# Talking to an arginine-rich surface: a small helical binder, one swap at a time

## The two chains and the site

The target was a YprB ribonuclease H-like domain-containing protein from bacteria, possibly one domain of a longer chain. The binder was a 65-residue minibinder. These were the two chains at the outset.

Target sequence: MYLDIETTGLSPTRSQITTIVWWSAAQGWGHWIAGRHAPQQFCEAWQASSELITYNGKRFDEPFLVEHFGVEKHSDHIDLCQVGRKQGLRGGLKTICENLQIHSPAYLNQASGRDAVFLWRRYQREGNALWLKRLLHYNAWDVVMTYRLHQILQNEPIEAIEQTMPFERA

Starting binder sequence: QVTEEDYDQLITQFEKANRIKNPKAEKKLDKKLSKLLKAAPKLSSKDFKKALSKIAKEVKKALKQ

Here is the predicted structure of the unmutated complex.
């Protein structure tokens, strides 16, 4: 299971999870939205997964999920930030993917319009679907890029998993 | 029709307007951007860009104060 969360801040005890997006070959795409979805679908996907693959998720995503969803720490968590460091890779997911020539749409490289805290705050303030759609779309692309990085590091073929995502930009 | 790139530019102006220090100017320009967002499904890309460019000039001016 490939997974990425969005939050209101960096501290699991002072901040909330706003969205979760995940993908697996067995189940396809799943997502959770705060105030809209019950936790059960996510918790079932978590428990059913044999591997959890994240970028920096041992330090960020998993502490949030344990704190807010009460899931147990995953038995087989592969953190690609840690795996990459052992192979001499440095920087964030975006930088590493650029350096490895892992393709993504050019709009994902924009400096503005992608702040998850800002997008969620706009959604809560106005309720316009644009804000939530953009938040989920960028959340899902981080999952795609985590998947692609994992395939590159394993020397495995990359499938176009983004073609089936239910997360349009607008 | 308003394009994905047009929406990207609108979101950028919302982010810039959020950094305006004067609370009255921030609220005024946020309201203008919100009205443009509501109108977007009924506008051409040309008309949207024109309206957004006008608001963007006001945002830029307000950020310098």
């Amino acid at each position: 299971m490939y997974l990425d969360i969005e939050t209101t801040g960096l501290s699991p005890t002072r901040s909330q999870i706003t969205t979760i997006v995940w993908w697996s070959a067995a189940q396809g795409w799943g997502h959770w939205i705060a105030g809209r979805h019950a936790p059960q679908q996510f918790c079932e996907a978590w428990q059913a997964s044999s591997e959890l693959i994240t970028y920096n998720g041992k330090r960020f995503d998993e502490p949030f999920l344990v704190e807010h969803f009460g899931v147990e720490k995953h038995s087989d968590h592969i953190d690609l930030c840690q795996v990459g460091r052992k192979q001499g890779l440095r920087g964030g997911l975006k930088t590493i993917c650029e350096n490895l020539q892992i393709h993504s749409p050019a709009y994902l490289n924009q400096a503005s319009g992608r702040d998850a805290v800002f997008l969620w705050r706009r959604y809560q303030r106005e309720g316009n679907a644009l804000w939530l759609k953009r938040l989920l779309h960028y959340n899902a692309w981080d999952v795609v890029m985590t998947y692609r990085l994992h395939q590159i590091l394993q020397n495995e073929p990359i499938e176009a998993i983004e073609q089936t995502m239910p997360f349009e930009r607008a | 029709q308003v394009t994905e790139e047009d929406y990207d530019q609108l979101i950028t102006q919302f982010e810039k307007a959020n950094r305006i220090k004067n609370p009255k100017a921030e609220k005024k320009l946020d309201k203008k951007l919100s009205k443009l967002l509501k109108a977007a499904p009924k506008l051409s890309s040309k008309d949207f860009k024109k309206a957004l460019s006008k608001i963007a000039k006001e945002v830029k001016k307000a950020l310098k104060q």

Everything that follows, structures and binding outcomes alike, was computed; the results are plausible, but nobody had measured them.

The binder's helix 1 did most of the work in the starting model, with helix 2 helping from the side. The target's surface there was mixed. It offered greasy and aromatic side chains, F118, L130 and W131, set among positively charged arginines, R122, R134 and R169, with the acidic E126 nearby.

The starting binder matched both characters. Its Y7, I11 and F14 lay against the greasy parts, and L37 on helix 2 joined them at L130 and W131. Its E4, D8 and D30 formed salt bridges with target arginines. Each trial below changed one or two binder residues and was judged against the working design, meaning the best one so far.

## The middle of helix 1: positions 14 and 11

Trial 1 was F14Y. Carrying this swap, the complex was predicted to be far more stable than the working design, so Y14 was kept. The old F14 had rested on the target's F118, R122 and W131. Y14 held on to R122 and W131 and added a hydrogen bond to E126. Tyrosine is still a flat aromatic but carries a polar hydroxyl, which probably suited a spot where greasy and charged residues meet. A few contacts elsewhere were lost, including the salt bridge from the binder's E4 to R134.

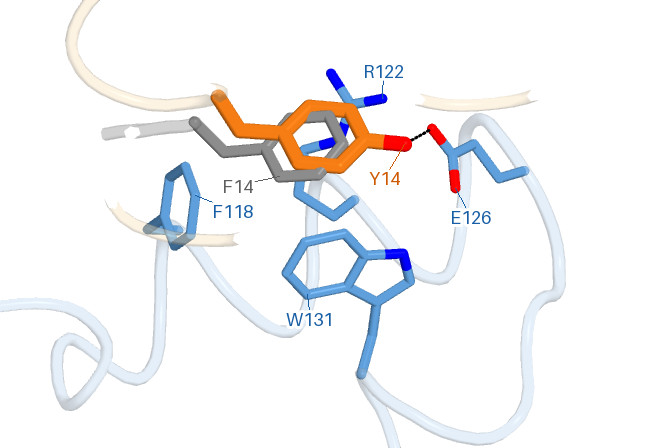
Close-up of F14Y with the target's F118, R122, E126 and W131; the old side chain is gray, the new one orange and the target's residues blue. Throughout, dashed lines are the polar contacts of just the one model drawn; the description keeps to bonds found in a majority of the models.

Trial 2 was I11V. The predicted affinity of the variant, set against the working design, came out far behind, and I11 stayed. In the working design I11 sat against the target's L130, W131 and R134. With valine, the model no longer settled on an interface it could trust. Valine is one carbon smaller, so it may have filled this greasy contact less well, though that is a large penalty for a small trim.

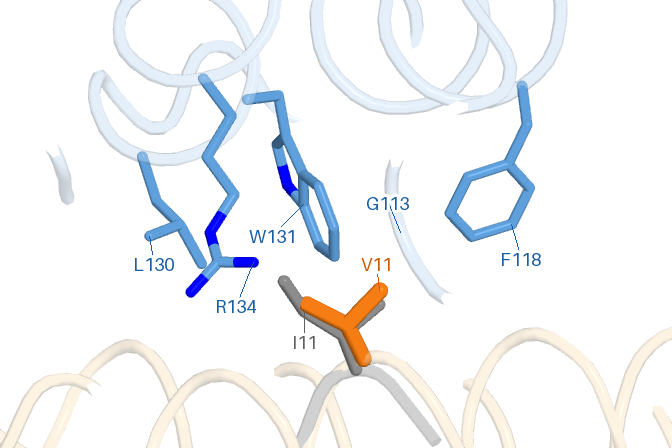
Close-up of I11V with the target's G113, F118, L130, W131 and R134.

## The upstream part of helix 1: position 8

Trial 3 was D8Y/S34Y, one swap on each helix. Predicted binding after the pair was much weaker, and neither was carried forward. D8 had made salt bridges with the target's R134 and R169, while S34 had made a hydrogen bond to E126. The variant gave no dependable interface. Losing the negative charge of D8 may have hurt, but with two swaps made together the blame could not be assigned to either.

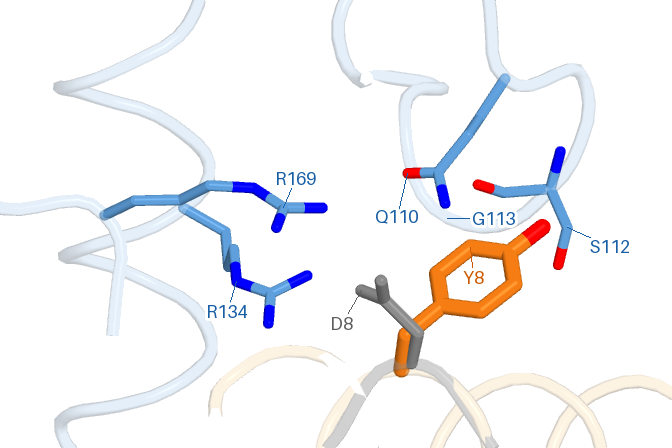
Close-up of D8Y, laid onto the earlier design's pose, with the target's Q110, S112, G113, R134 and R169.

Trial 4 was D8M. Relative to the working design, it was predicted to bind better, and M8 was kept. The salt bridges from D8 to R134 and R169 disappeared. M8 instead lay against the target's K133, and its backbone made a hydrogen bond to R134. The binder also shifted on the surface: E4 picked up a salt bridge with K133, T12 gained a hydrogen bond to R134, and Y14 regained F118 but gave up its bond to E126. The predicted gain may belong to this resettling as a whole more than to the methionine side chain.

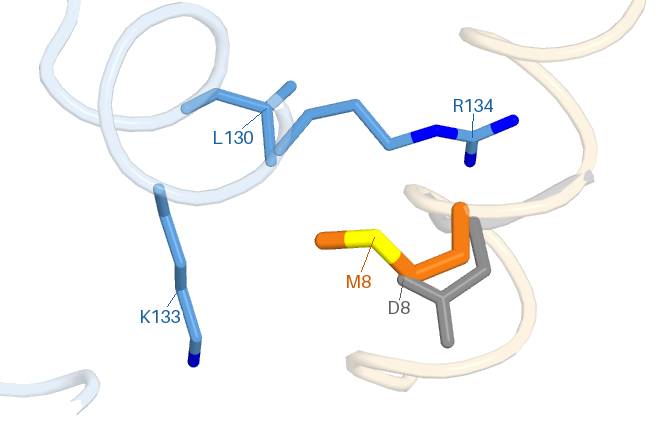
Close-up of D8M, with the old binder laid onto the new pose, and the target's L130, K133 and R134.

## Along the contact face: positions 12, 14 and 7

Trial 5 was T12N/Y14F. Predicted binding under this pair was plainly impaired, and the working design stood. The listed contacts barely explained it. N12 kept the hydrogen bond to the target's R134 that T12 had made, and F14 touched the same F118, R122 and W131 as Y14. The missing tyrosine hydroxyl is one candidate, but the pair was never split.

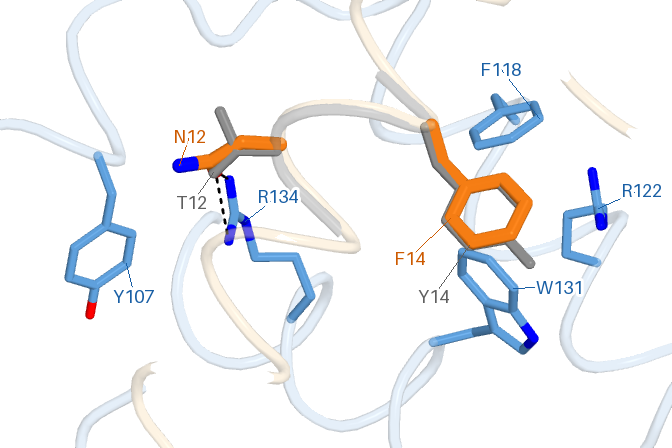
Close-up of T12N/Y14F with the target's Y107, F118, R122, W131 and R134.

Trial 6 was Y7E/T12N. Carrying the pair, the complex was predicted to be far less stable than the working design, which again went on unchanged. Y7 had rested on the target's L130; E7 had only the faintest contact with it. N12 once more kept its bond to R134. The pose moved, and the backbone hydrogen bond from the binder's N18 to R114 was lost. A charged glutamate is a poor partner for a leucine, which probably contributed, though T12N came along too.

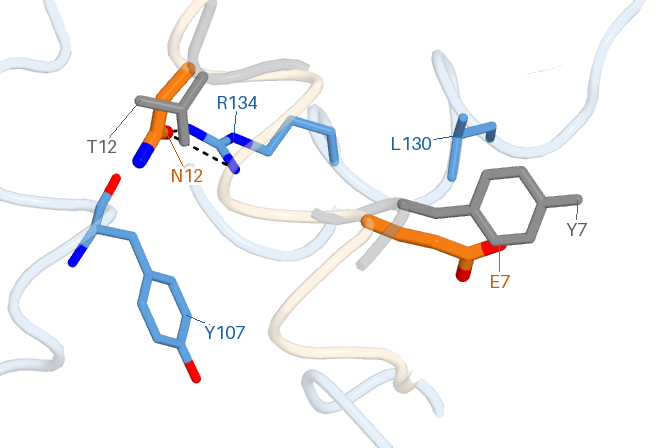
Close-up of Y7E/T12N with the target's Y107, L130 and R134.

## The edge near D115: position 15

Trial 7 was E15L, alone. The predicted affinity of the variant, set against the working design, came out far behind, so E15 remained. That glutamate had an awkward position: it touched the target's D115 and F118, with its negative charge close to that of D115, yet it also made a salt bridge with R134. The leucine variant gave no trustworthy interface. Loss of the salt bridge may have been part of the cost.

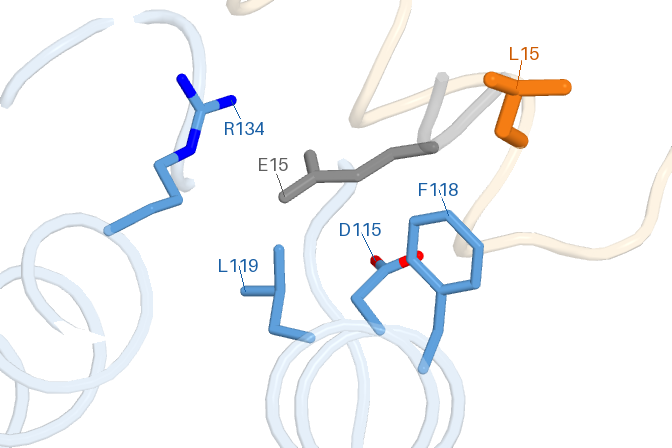
Close-up of E15L, laid onto the earlier design's pose, with the target's D115, F118, L119 and R134.

Trial 8 was T12N/E15L, the same leucine with a second swap beside it. Predicted binding after the pair was stronger, and both were kept. N12 held the hydrogen bond to the target's R134. L15 now lay against D115, F118 and L119, and M8 reached Y107 and A170. The salt bridges from E15 to R134 and from E4 to K133 were gone. Leucine suits the greasy F118 and L119 and removes the clash of charge with D115. Still, that reasoning applied equally to the leucine alone, and the contacts did not show why the pair fared so differently.

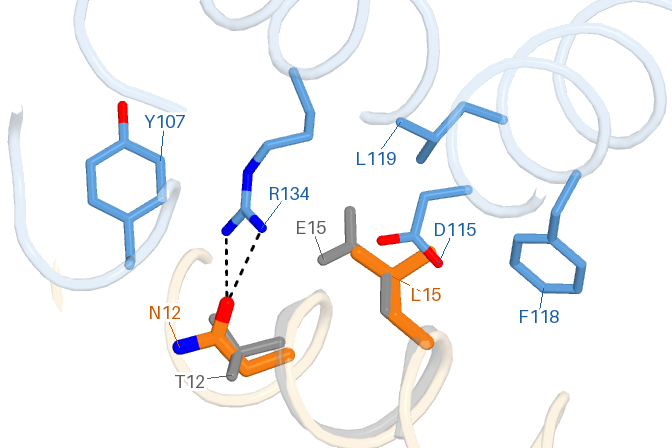
Close-up of T12N/E15L with the target's Y107, D115, F118, L119 and R134.

## The aromatic spot and its neighbor: positions 14 and 19

Trial 9 was Y14E. Relative to the working design, it was predicted to bind far worse, and Y14 stayed. Y14 had lain against the target's F118, R122 and W131. Glutamate might have been expected to like R122, but no reliable interface emerged. It has no aromatic ring to offer F118 and W131, and that loss likely outweighed any attraction to the arginine.

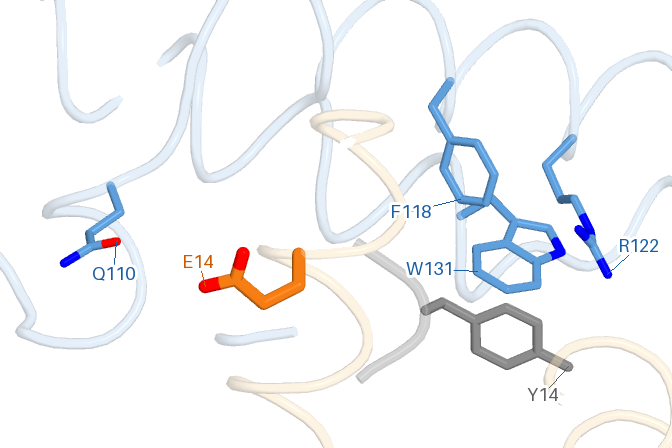
Close-up of Y14E, laid onto the earlier design's pose, with the target's Q110, F118, R122 and W131.

Trial 10 was E5L/R19Y. Predicted binding under the pair was badly impaired, and neither swap was carried forward. E5 had scarcely met the target's R169. R19 was busier, with a salt bridge to D115 and a side-chain hydrogen bond to the backbone of Q110. No dependable interface remained. Tyrosine carries no positive charge to pair with D115, so R19Y is the likelier culprit, but the two were only tried together.

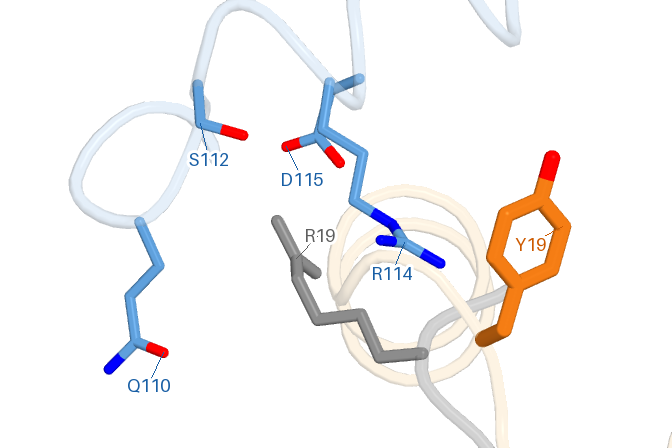
Close-up of R19Y, laid onto the earlier design's pose, with the target's Q110, S112, R114 and D115.

## Where the two helices meet the target: positions 11 and 37

Trial 11 was I11W/L37I. Carrying the pair, the complex was predicted to be far less stable than the working design, which was left as it was. I11 had sat against the target's L130 and R134, and L37, from helix 2, had lightly brushed N128, L130 and W131. The model lost confidence in the interface. Tryptophan is much bulkier than isoleucine and may not have fitted, but the L37I swap clouds that reading.

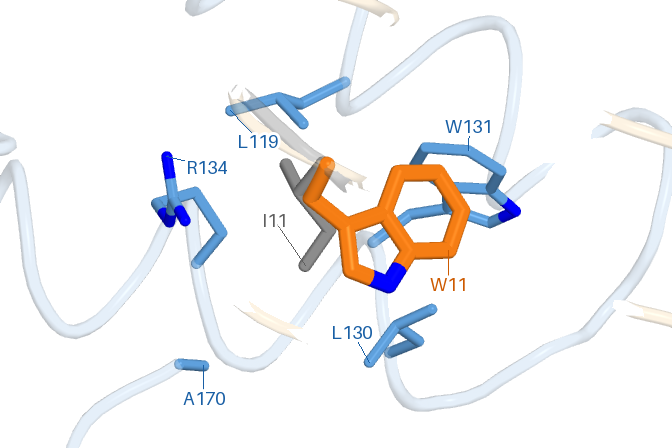
Close-up of I11W, laid onto the earlier design's pose, with the target's L119, L130, W131, R134 and A170.

Trial 12 was L37V, a swap on helix 2 alone. The predicted affinity of the variant, set against the working design, came out far behind, and L37 stayed. Its touch on the target's N128, L130 and W131 had been slight, yet with valine no firm interface was found. Valine is shorter and may have lost that reach, though such light contacts hardly account for so large a drop.

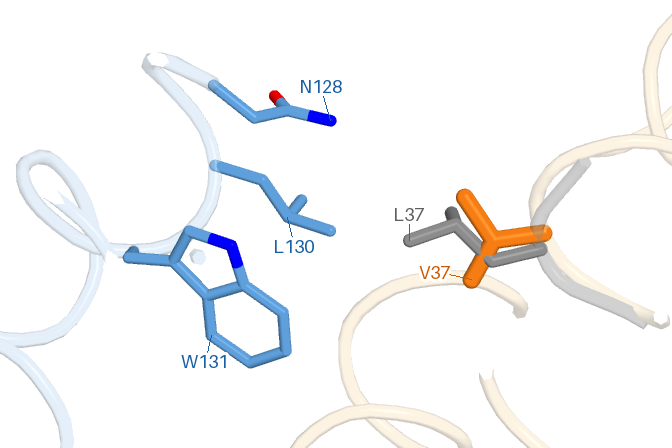
Close-up of L37V, laid onto the earlier design's pose, with the target's N128, L130 and W131.

## Back along helix 1: positions 14, 12 and 11

Trial 13 was Y14P. Predicted binding after this swap was much weaker, and Y14 was retained. P14 still touched the target's F118, R122 and W131. What vanished lay elsewhere: the backbone hydrogen bond from the binder's M8 to R134, and the one from R19's side chain to the backbone of Q110. Proline is a poor fit in the middle of a helix, so it probably disturbed the helix that presents all these residues.

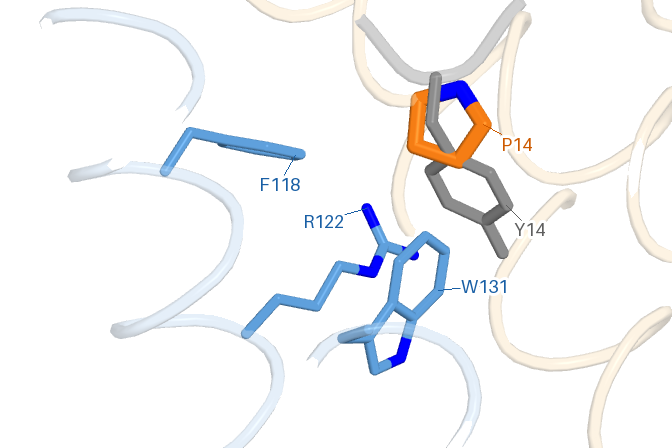
Close-up of Y14P with the target's F118, R122 and W131.

Trial 14 was N12R. Relative to the working design, it was predicted to bind far worse, and N12 stayed. N12 had made a hydrogen bond to the target's R134. With arginine there, the model offered no interface worth trusting. Two positive charges close together would repel, which is a reasonable explanation.

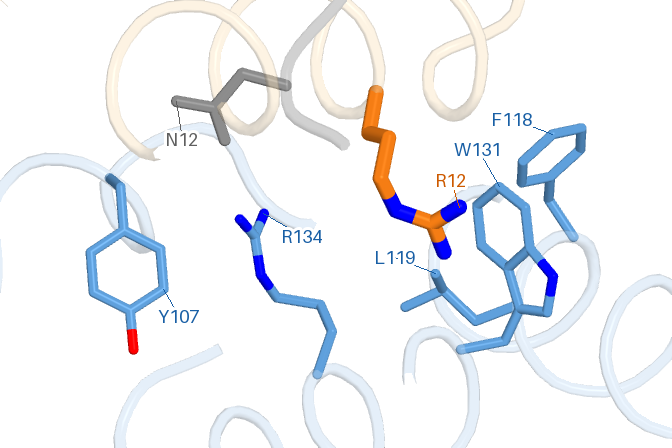
Close-up of N12R, laid onto the earlier design's pose, with the target's Y107, F118, L119, W131 and R134.

Trial 15 was I11M. Predicted binding under this swap was plainly impaired, and I11 held its place. Here the contacts pointed the other way: M11 kept the target's L130 and R134 and added W131. Methionine is greasy too, but more flexible, and holding it still may have cost something. The contacts themselves did not explain the loss.

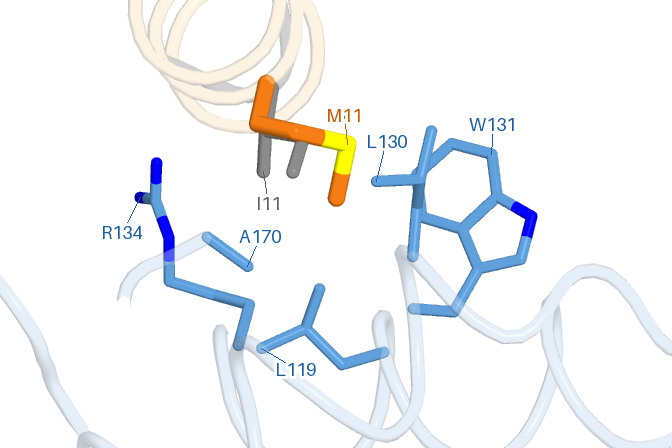
Close-up of I11M with the target's L119, L130, W131, R134 and A170.

Trial 16 was I11Q/N12Q. Carrying the pair, the complex was predicted to be far less stable than the working design, and neither was adopted. I11 had rested on the target's L130 and R134, and N12 had bonded to R134. No dependable interface was left. A polar glutamine is a poor match for L130, which probably mattered, but the share due to N12Q is unknown.

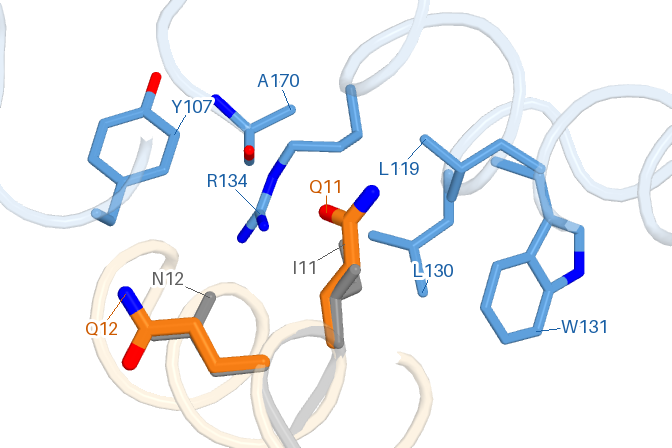
Close-up of I11Q/N12Q, laid onto the earlier design's pose, with the target's Y107, L119, L130, W131, R134 and A170.

## Position 8 again

Trial 17 was M8D/N12T, which put back two of the starting residues. The predicted affinity of the variant, set against the working design, came out about even, and the working design was not replaced. M8 had touched the target's Y107, R169 and A170; D8 kept only Y107. The backbone hydrogen bond from position 8 to R134 survived, as did the bond from position 12 to the same arginine. Those shared bonds may be why little changed.

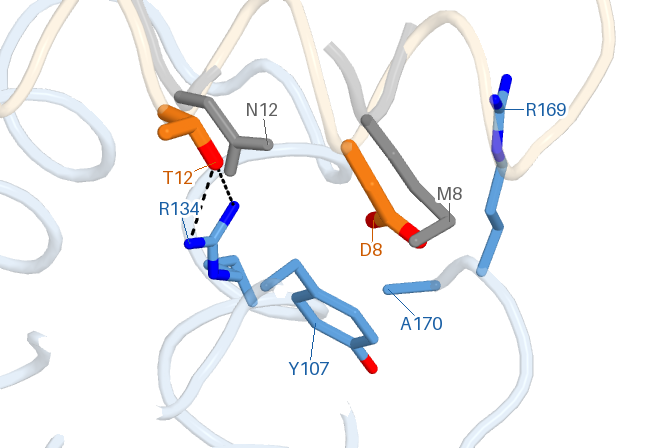
Close-up of M8D/N12T with the target's Y107, R134, R169 and A170.

Trial 18 was M8Y. Predicted binding after this swap was about the same, and M8 stayed. Y8 covered the target's Y107, R169 and A170 as M8 had, added R134, and kept the backbone hydrogen bond to R134. Both side chains can lie against a mixed surface, so a near tie seems reasonable.

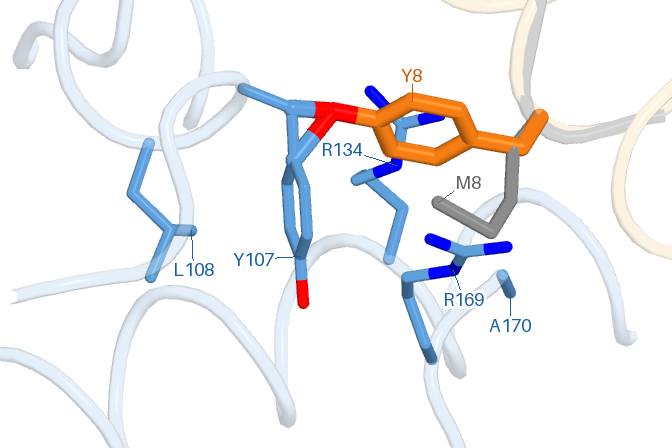
Close-up of M8Y with the target's Y107, L108, R134, R169 and A170.

Trial 19 was M8D, by itself. Relative to the working design, it was predicted to bind about the same, and no change was made. D8 gave up the contacts with the target's Y107 and A170 but formed salt bridges with R134 and R169, and its backbone bond to R134 remained. Charge pairing may simply have made up for the lost greasy contact.

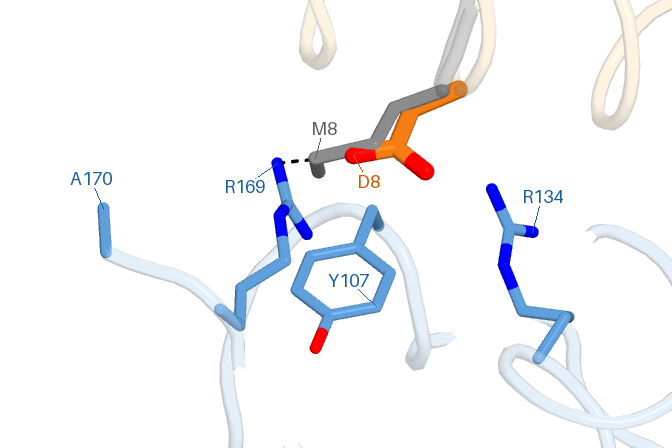
Close-up of M8D with the target's Y107, R134, R169 and A170.

## The design that came through

The best design overall was the one reached in trial 8. It differed from the start by D8M, T12N, F14Y and E15L, and was predicted to bind far better than the starting binder.

Final binder sequence: QVTEEDYMQLINQYLKANRIKNPKAEKKLDKKLSKLLKAAPKLSSKDFKKALSKIAKEVKKALKQ

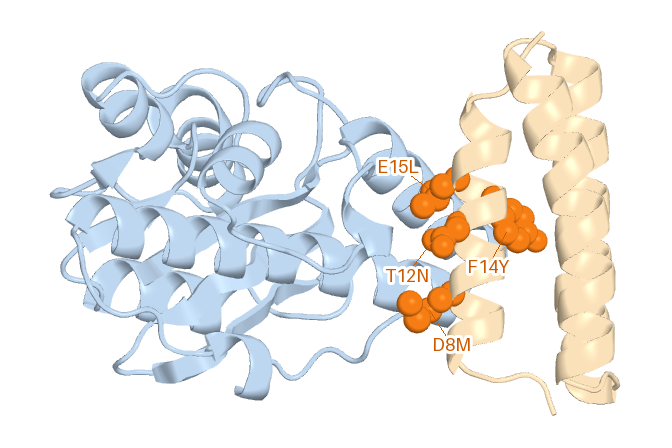
The whole final complex, with the target in pale blue, the binder in pale orange and the side chains that differ from the start as orange spheres.

## What this target wants from a binder

The predictions favor a helix that lays a greasy, partly aromatic stripe across the target's F118, L130 and W131, with polar and charged groups placed to meet its arginines and D115.

Position 14 carried much of the interface. It favors tyrosine: phenylalanine was predicted to be weaker in the start and, alongside T12N, again later, while glutamate and proline fared far worse. Position 11 favors isoleucine. Valine and methionine each lost ground alone, and tryptophan and glutamine did so in pairs. On helix 2, position 37 favors leucine over valine, even though its contacts were light.

Position 12 wants a small polar residue that can bond to R134. Asparagine and threonine both managed it, while arginine is to be avoided. Position 15 can take leucine against F118 and L119, but with a caution: it fared badly alone, was favored alongside N12, and later held level with T12 once D8 was back, so its neighbors seem to matter in a way the contacts do not explain. Position 8 is forgiving in the final design, where methionine, tyrosine and aspartate came out about level; methionine's earlier advantage over aspartate belonged to an earlier background.

Two lessons carry more doubt, because each rests on a pair of swaps. Keeping Y7 against L130, and keeping R19 paired with D115, both look wise. More broadly, the predictions warn against placing positive charge beside R134, putting charge where a ring meets F118 and W131, or breaking helix 1 with proline. They also teach some humility: several swaps kept their contacts and still lost, so a tidy contact list is not enough to call a winner.